The target is the cell wall hydrolase SleB domain-containing protein from Caudoviricetes.

Target sequence: MFVEAILWLSLNVHHESRGEPFECQVAVAEVTMRRVDSSYYPSTVKDVVLQPKQFSWTIGKENPADHSIITFTDALAALEGYSNYLSGNTITSTELHYARKEVDNYWTRKMHKTYACGNHQFYDNGGRP

Starting minibinder sequence: MKRSESEQAIKLLFEFDEKIEREDPENKMAYINEFARKLRRKARENGIDFDGDDDEDEEDFGR

A model of the two together, with the target as the first chain:
């Protein structure tokens, strides 16, 4: 359902990219939608966002669906990322991962750095998760 | 009384979802773009601008 997809996308944008430039917020939404479209991930925005160990903001929350925190910016970034993905006119390309630029671990060293904005670095893993 | 950002955004989203379900349009992208325009207009009415990262608009928001 469109409403549920946009609400969960807005929540993920809020927690994952608040304080980042708008383009970063759109890019986060695009990656989330790309996961939904990928056979490696669940097929709904809700399930992708709630996938264990993928988005730490969802852990331990009594009500992760707290829509009261959603801002106009969150909703607009979610809509633009959703629209960009469906039309194929995306600012990201194949990326399924991102992390803050200071993060240095096994997968950030192995994957290819691609798009970057604000404090986010996006990564491509050769079309794989 | 002024509603919260979330209440305003969610209200528009549900209204738009109802419109899409009722009309079942062939071109849903046109409807989504219309929703984005309405949401942008509502954001501007609340003093929010999306034109640049740290270059907040310098326009007067004393509406």
């Amino acid at each position: 359902m469109f409403v549920e997809a946009i609400l969960w996308l807005s929540l993920n944008v809020h927690h994952e990219s608040r304080g980042e430039p708008f383009e970063c917020q759109v890019a986060v939404a695009e990656v989330t939608m790309r996961r939904v479209d990928s056979s490696y991930y669940p097929s709904t925005v809700k399930d992708v966002v709630l996938q264990p160990k993928q988005f730490s903001w969802t852990i331990g929350k009594e009500n992760p669906a707290d829509h009261s925190i959603i801002t106009f910016t969150d909703a607009l970034a979610a809509l633009e990322g959703y629209s960009n993905y469906l039309s194929g006119n995306t600012i990201t390309s194949t990326e399924l991962h991102y992390a803050r630029k200071e993060v240095d671990n096994y997968w950030t060293r192995k994957m290819h750095k691609t798009y970057a904005c604000g404090n986010h670095q996006f990564y491509d893993n050769g079309g794989r998760p | 009384m002024k509603r919260s950002e979330s209440e305003q955004a969610i209200k528009l989203l549900f209204e738009f979802d109802e419109k899409i379900e009722r009309e079942d349009p062939e071109n849903k992208m046109a409807y989504i773009n219309e929703f984005a325009r309405k949401l942008r207009r509502k954001a501007r009415e609340n003093g929010i601008d999306f034109d640049g990262d740290d270059d907040e608009d310098e326009e007067d928001f004393g509406r």

All structures and outcomes described here were predicted by computation, not measured.

## Step 1: A9N+L13Y+D17Q

A9N+L13Y+D17Q was expected to be a much weaker binder than the starting design, which remained the template, the best design so far. In the binder's first helix, Ala9 had rested against target Phe72, Leu13 against target Phe2, Val3, Ile6 and Leu7, and Asp17 against target Val3. The variant could not be placed reliably, perhaps because polar groups at 9 and 13 suited these greasy surfaces poorly.

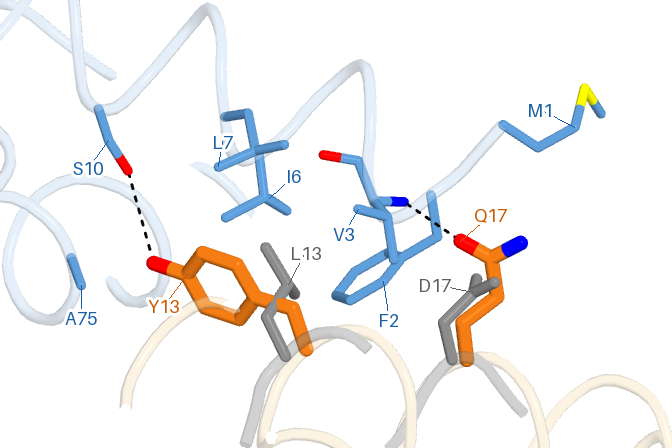
L13Y and D17Q near target Phe2, Val3, Ile6 and Leu7, with old side chains gray, new ones orange and target residues blue. In every panel, a dashed line is a polar contact in that particular model; the text follows the consensus of the predictions, so the two can differ.

## Step 2: Q8M+E21I+L39M

With Q8M+E21I+L39M, predicted binding was essentially unchanged, so the template stayed. Binder Met8 kept glutamine's contact with target Phe72, Ile21 reached target Phe2, and Met39, in the second helix, added target Leu79 to leucine's partners. Lost contacts at binder Ser6 and Ile10 may have offset these gains.

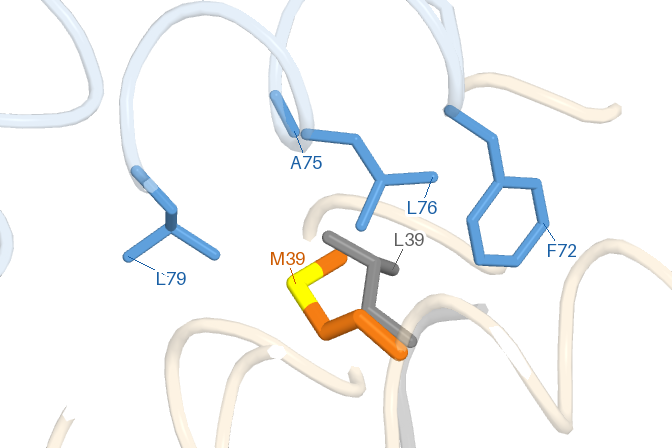
L39M beside target Phe72, Ala75, Leu76 and Leu79.

## Step 3: A36V+L39Q+R40W

A far weaker binder was expected from A36V+L39Q+R40W, which was dropped. Binder Leu39 had nestled against target Phe72, Ala75 and Leu76, while Arg40 formed a salt bridge with target Glu80. No dependable pose emerged. Glutamine made a hydrophobic position polar and tryptophan removed a charge, but their effects could not be separated from that of A36V.

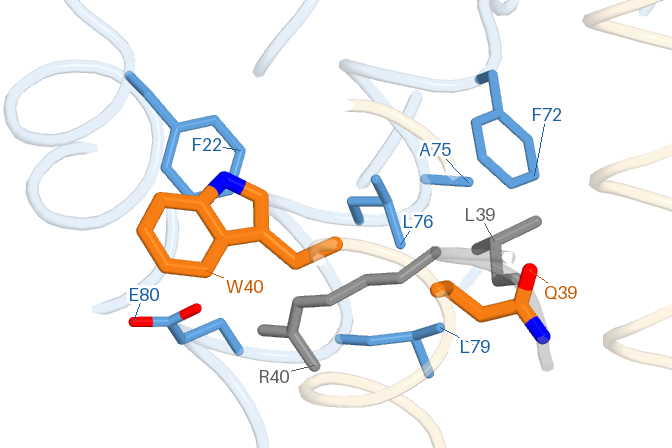
L39Q and R40W near target Phe72, Leu76 and Glu80.

## Step 4: F35E

F35E alone was expected to be a much weaker binder and was discarded. The binder's Phe35 ring, in the second helix, had lain against target Phe2 and Leu79. The new arrangement was uncertain, but burying a carboxylate between nonpolar side chains would probably be costly.

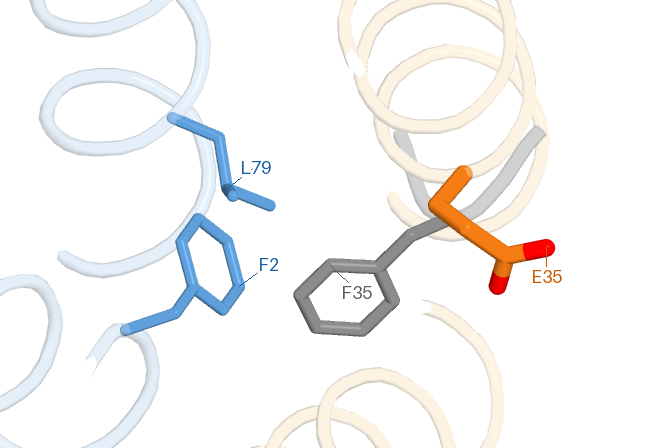
F35E beside target Phe2 and Leu79.

## Step 5: S6Q+Q8F+I10R

S6Q+Q8F+I10R was expected to bind far more weakly, leaving the template in place. Binder Ser6 had hydrogen-bonded to the backbone of target Ser68, Gln8 had touched target Phe72, and Ile10 had met target Leu7 and His67. With no trustworthy pose to inspect, crowding at 6 and a charge at 10 were only possible explanations.

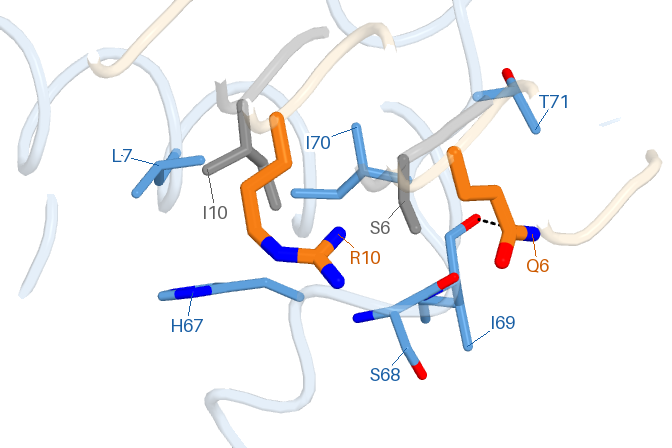
S6Q and I10R near target Leu7, His67, Ser68 and Ile70.

## Step 6: E5Q+A36Y+F50L

E5Q+A36Y+F50L was expected to be a comparable binder and was not adopted. Binder Gln5 preserved glutamate's hydrogen bond to the backbone of target Phe72. Tyr36 reached target Leu76, Leu79 and Glu80, hydrogen-bonding to the last. However, binder Arg40 lost its salt bridge, and the smaller loop residue Leu50 gave up target Phe22 and Thr73, so gains and losses may have cancelled.

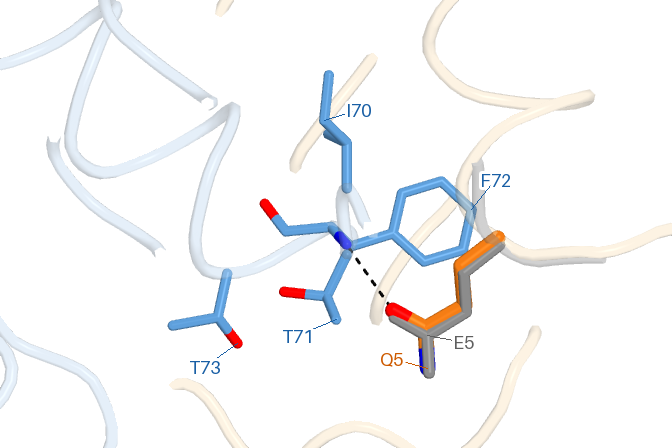
E5Q beside target Thr71 and Phe72.

## Step 7: S6Q+D17L+M29S

The prediction for S6Q+D17L+M29S was a much weaker binder, and it was set aside. Binder Ser6 had sat against target Ser68 and Ile70, Asp17 against target Val3, and Met29 against target Ser83 and Leu86. The new contacts were unresolved. S6Q also appeared in step 5, hinting at limited room there without proving it.

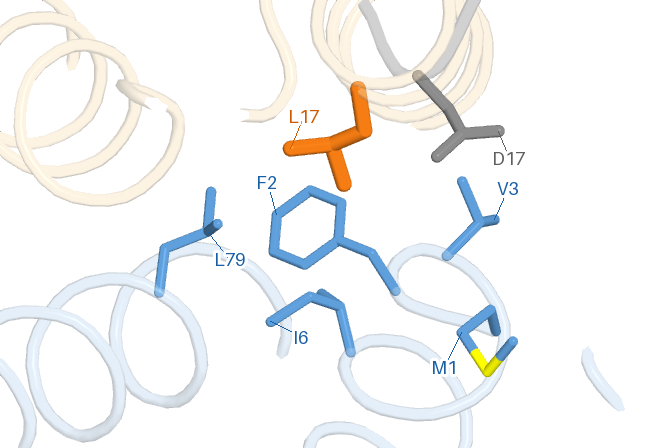
D17L near target Met1, Phe2 and Val3.

## Step 8: A36M

A36M by itself made no real difference to expected binding, and the template was kept. Binder Ala36 had only grazed target Leu76 and Leu79, whereas methionine lay along target Leu79 and Glu80. There seemed to be room for a longer side chain, but little reward for filling it.

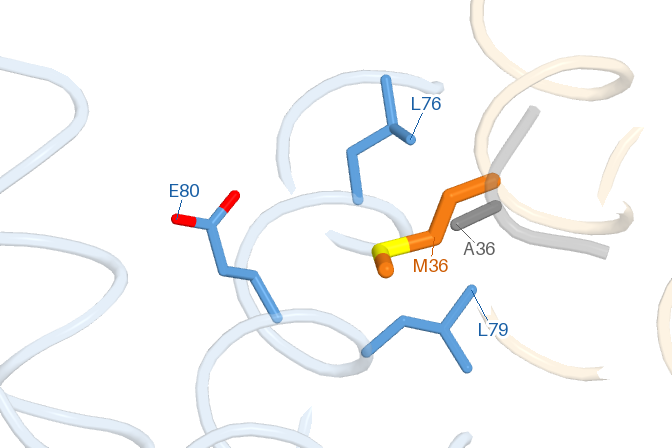
A36M beside target Leu76, Leu79 and Glu80.

## Step 9: I10T+L13N+F50V

I10T+L13N+F50V was expected to be a far weaker binder and went no further. Binder Ile10 and Leu13 had covered the hydrophobic side of the target's N-terminal helix, and Phe50 had met target Phe22, Thr73 and Leu76. The variant lacked a convincing pose, plausibly because every replacement offered less nonpolar surface.

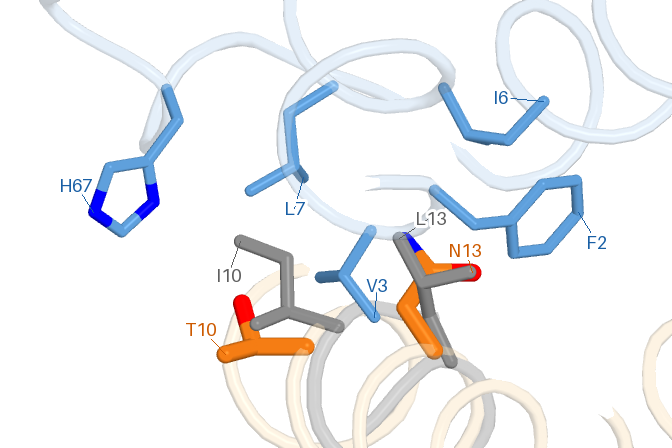
L13N and I10T near target Val3, Ile6, Leu7 and His67.

## Step 10: F16D

F16D was expected to be a much weaker binder, so the template stood. Binder Phe16 had only brushed target Phe2, and the variant's placement was unreliable, so the contacts did not explain the result. Aspartate may have destabilized the binder's first helix or its hydrophobic core.

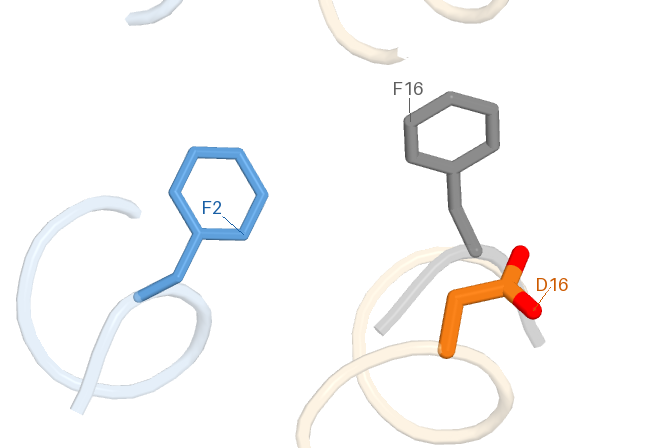
F16D beside target Phe2.

## Step 11: F35N

A weaker binder was expected from F35N, and it was passed over. Like glutamate in step 4, asparagine replaced the binder's ring against target Phe2 and Leu79 and left the pose in doubt. Since a neutral polar residue also fared poorly, losing the hydrophobic ring probably mattered, beyond any penalty for charge.

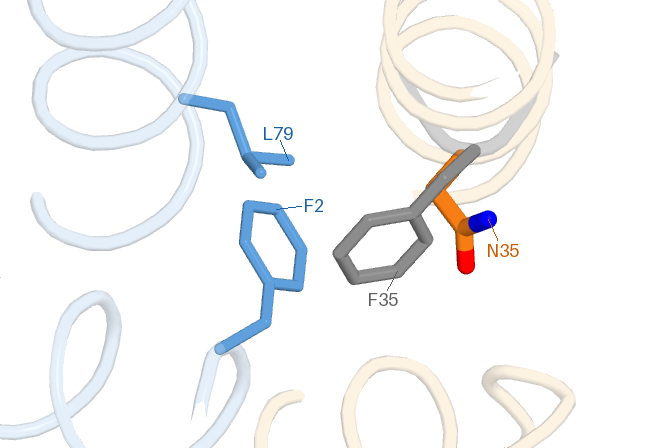
F35N beside target Phe2 and Leu79.

## Step 12: L13W

L13W was expected to be a weaker binder and was not kept. Binder Leu13 had fitted among target Phe2, Val3, Ile6 and Leu7, but tryptophan yielded no clear binding mode. Hydrophobicity alone was apparently insufficient, and the broad ring may have been too large.

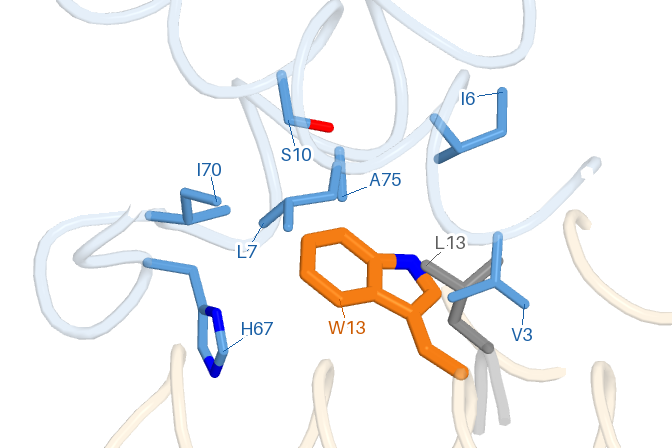
L13W near target Val3, Ile6 and Leu7.

## Step 13: S6A+D17E+A36M

S6A+D17E+A36M was expected to be a stronger binder and became the template. Binder Ala6 lost serine's side-chain hydrogen bond but stayed against target Ser68 and Ile70. The longer Glu17 gained hydrogen bonds to the backbone of target Phe2 and Val3, where exposed amides at the start of a helix suit a carboxylate. Met36 met target Leu79 and Glu80, while binder Arg40 lost its salt bridge. Glu17 was a plausible contributor, since A36M alone had been neutral, but no variant isolated it.

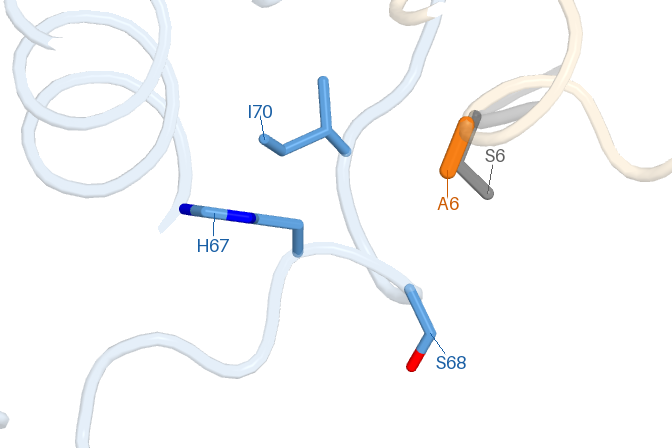
S6A beside target His67, Ser68 and Ile70.

## Step 14: A6V+E17D+D51S

Against the new template, A6V+E17D+D51S was expected to be a far weaker binder and was abandoned. No reliable complex emerged. Branched Val6 may have crowded target Ser68 and Ile70, and the shorter Asp17 may have fallen short of the target backbone. The binder's loop residue Asp51 had scarcely contacted target Phe22.

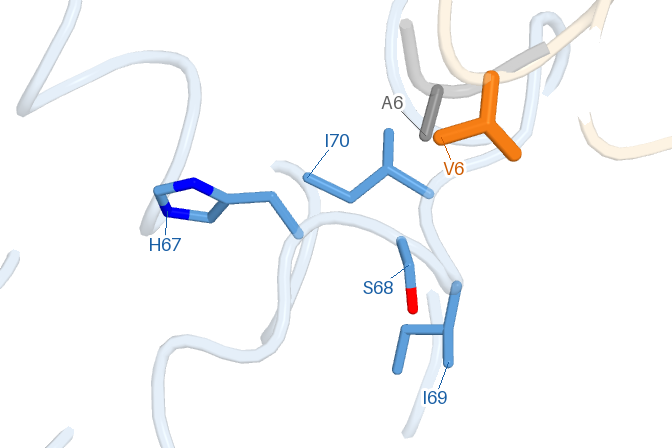
A6V near target His67, Ser68 and Ile70.

## Step 15: I48A

I48A was expected to be a much stronger binder and was carried forward as the template. In the loop after the binder's second helix, Ile48 had leaned on target Phe72, whereas alanine merely skimmed target Thr73. Elsewhere, binder Glu17 gained side-chain packing with target Phe2, Ile32 with target Leu79, and Met36 with target Leu76. Binder Met29 left target Ser83 and Leu86, and Ala6 lost its backbone hydrogen bond to target Ile70. Removing bulk may have let the helices settle better, though the contacts did not fully explain so large a gain.

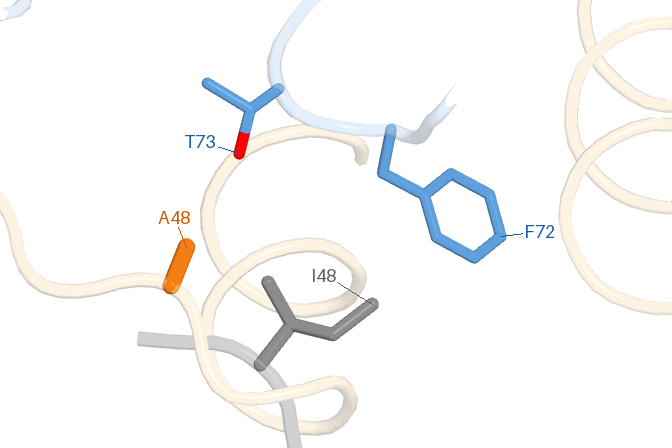
I48A beside target Phe72 and Thr73.

## Step 16: E5Q+I32M+K42G

E5Q+I32M+K42G was expected to be a much weaker binder, and the template was retained. Binder Gln5 kept glutamate's contacts and Met32 added target Ser83, but Gly42 lost most of lysine's contact with target Phe72. Glycine also tends to destabilize helices, making K42G the likeliest cause, although it was not tested alone.

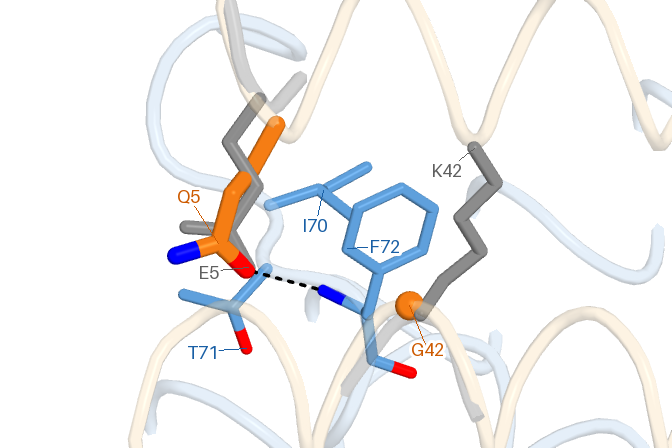
E5Q and K42G near target Thr71 and Phe72.

## The final design

The best design carried S6A+D17E+A36M+I48A. It had a confidently predicted interface and was expected to be a much stronger binder than the starting design.

Final sequence: MKRSEAEQAIKLLFEFEEKIEREDPENKMAYINEFMRKLRRKARENGADFDGDDDEDEEDFGR

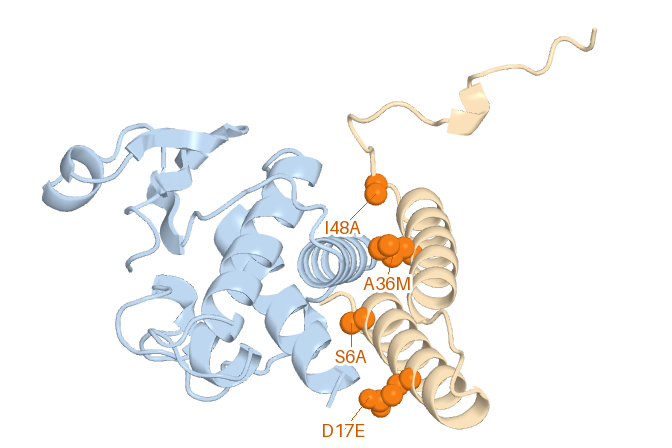
The whole final complex, with the target pale blue, the binder pale orange and side chains that differ from the start as orange spheres.

## What this target wants

The predictions favored a largely hydrophobic face spanning both binder helices. Binder Ile10, Leu13, Phe14 and Phe16 covered target Phe2, Val3, Ile6 and Leu7. Binder Ile32, Phe35, Met36 and Leu39 covered target Ala75, Leu76 and Leu79, with Phe50 reaching target Phe22. Target Phe72 was surrounded by binder Glu5, Gln8, Ala9, Lys42, Ala43 and Asn46.

Single mutations supported leucine over tryptophan at binder position 13, phenylalanine over the polar residues tried at 16 and 35, and alanine over isoleucine at 48. Combined mutations suggested, less firmly, a small residue at 6 and glutamate at 17 to reach the target's backbone. Position 36 tolerated larger side chains, and the salt bridge to target Glu80 appeared dispensable.

The predictions argued against polar or charged groups at the hydrophobic positions, excess bulk at 13 and 48, and probably glutamine or valine at 6 and glycine at 42.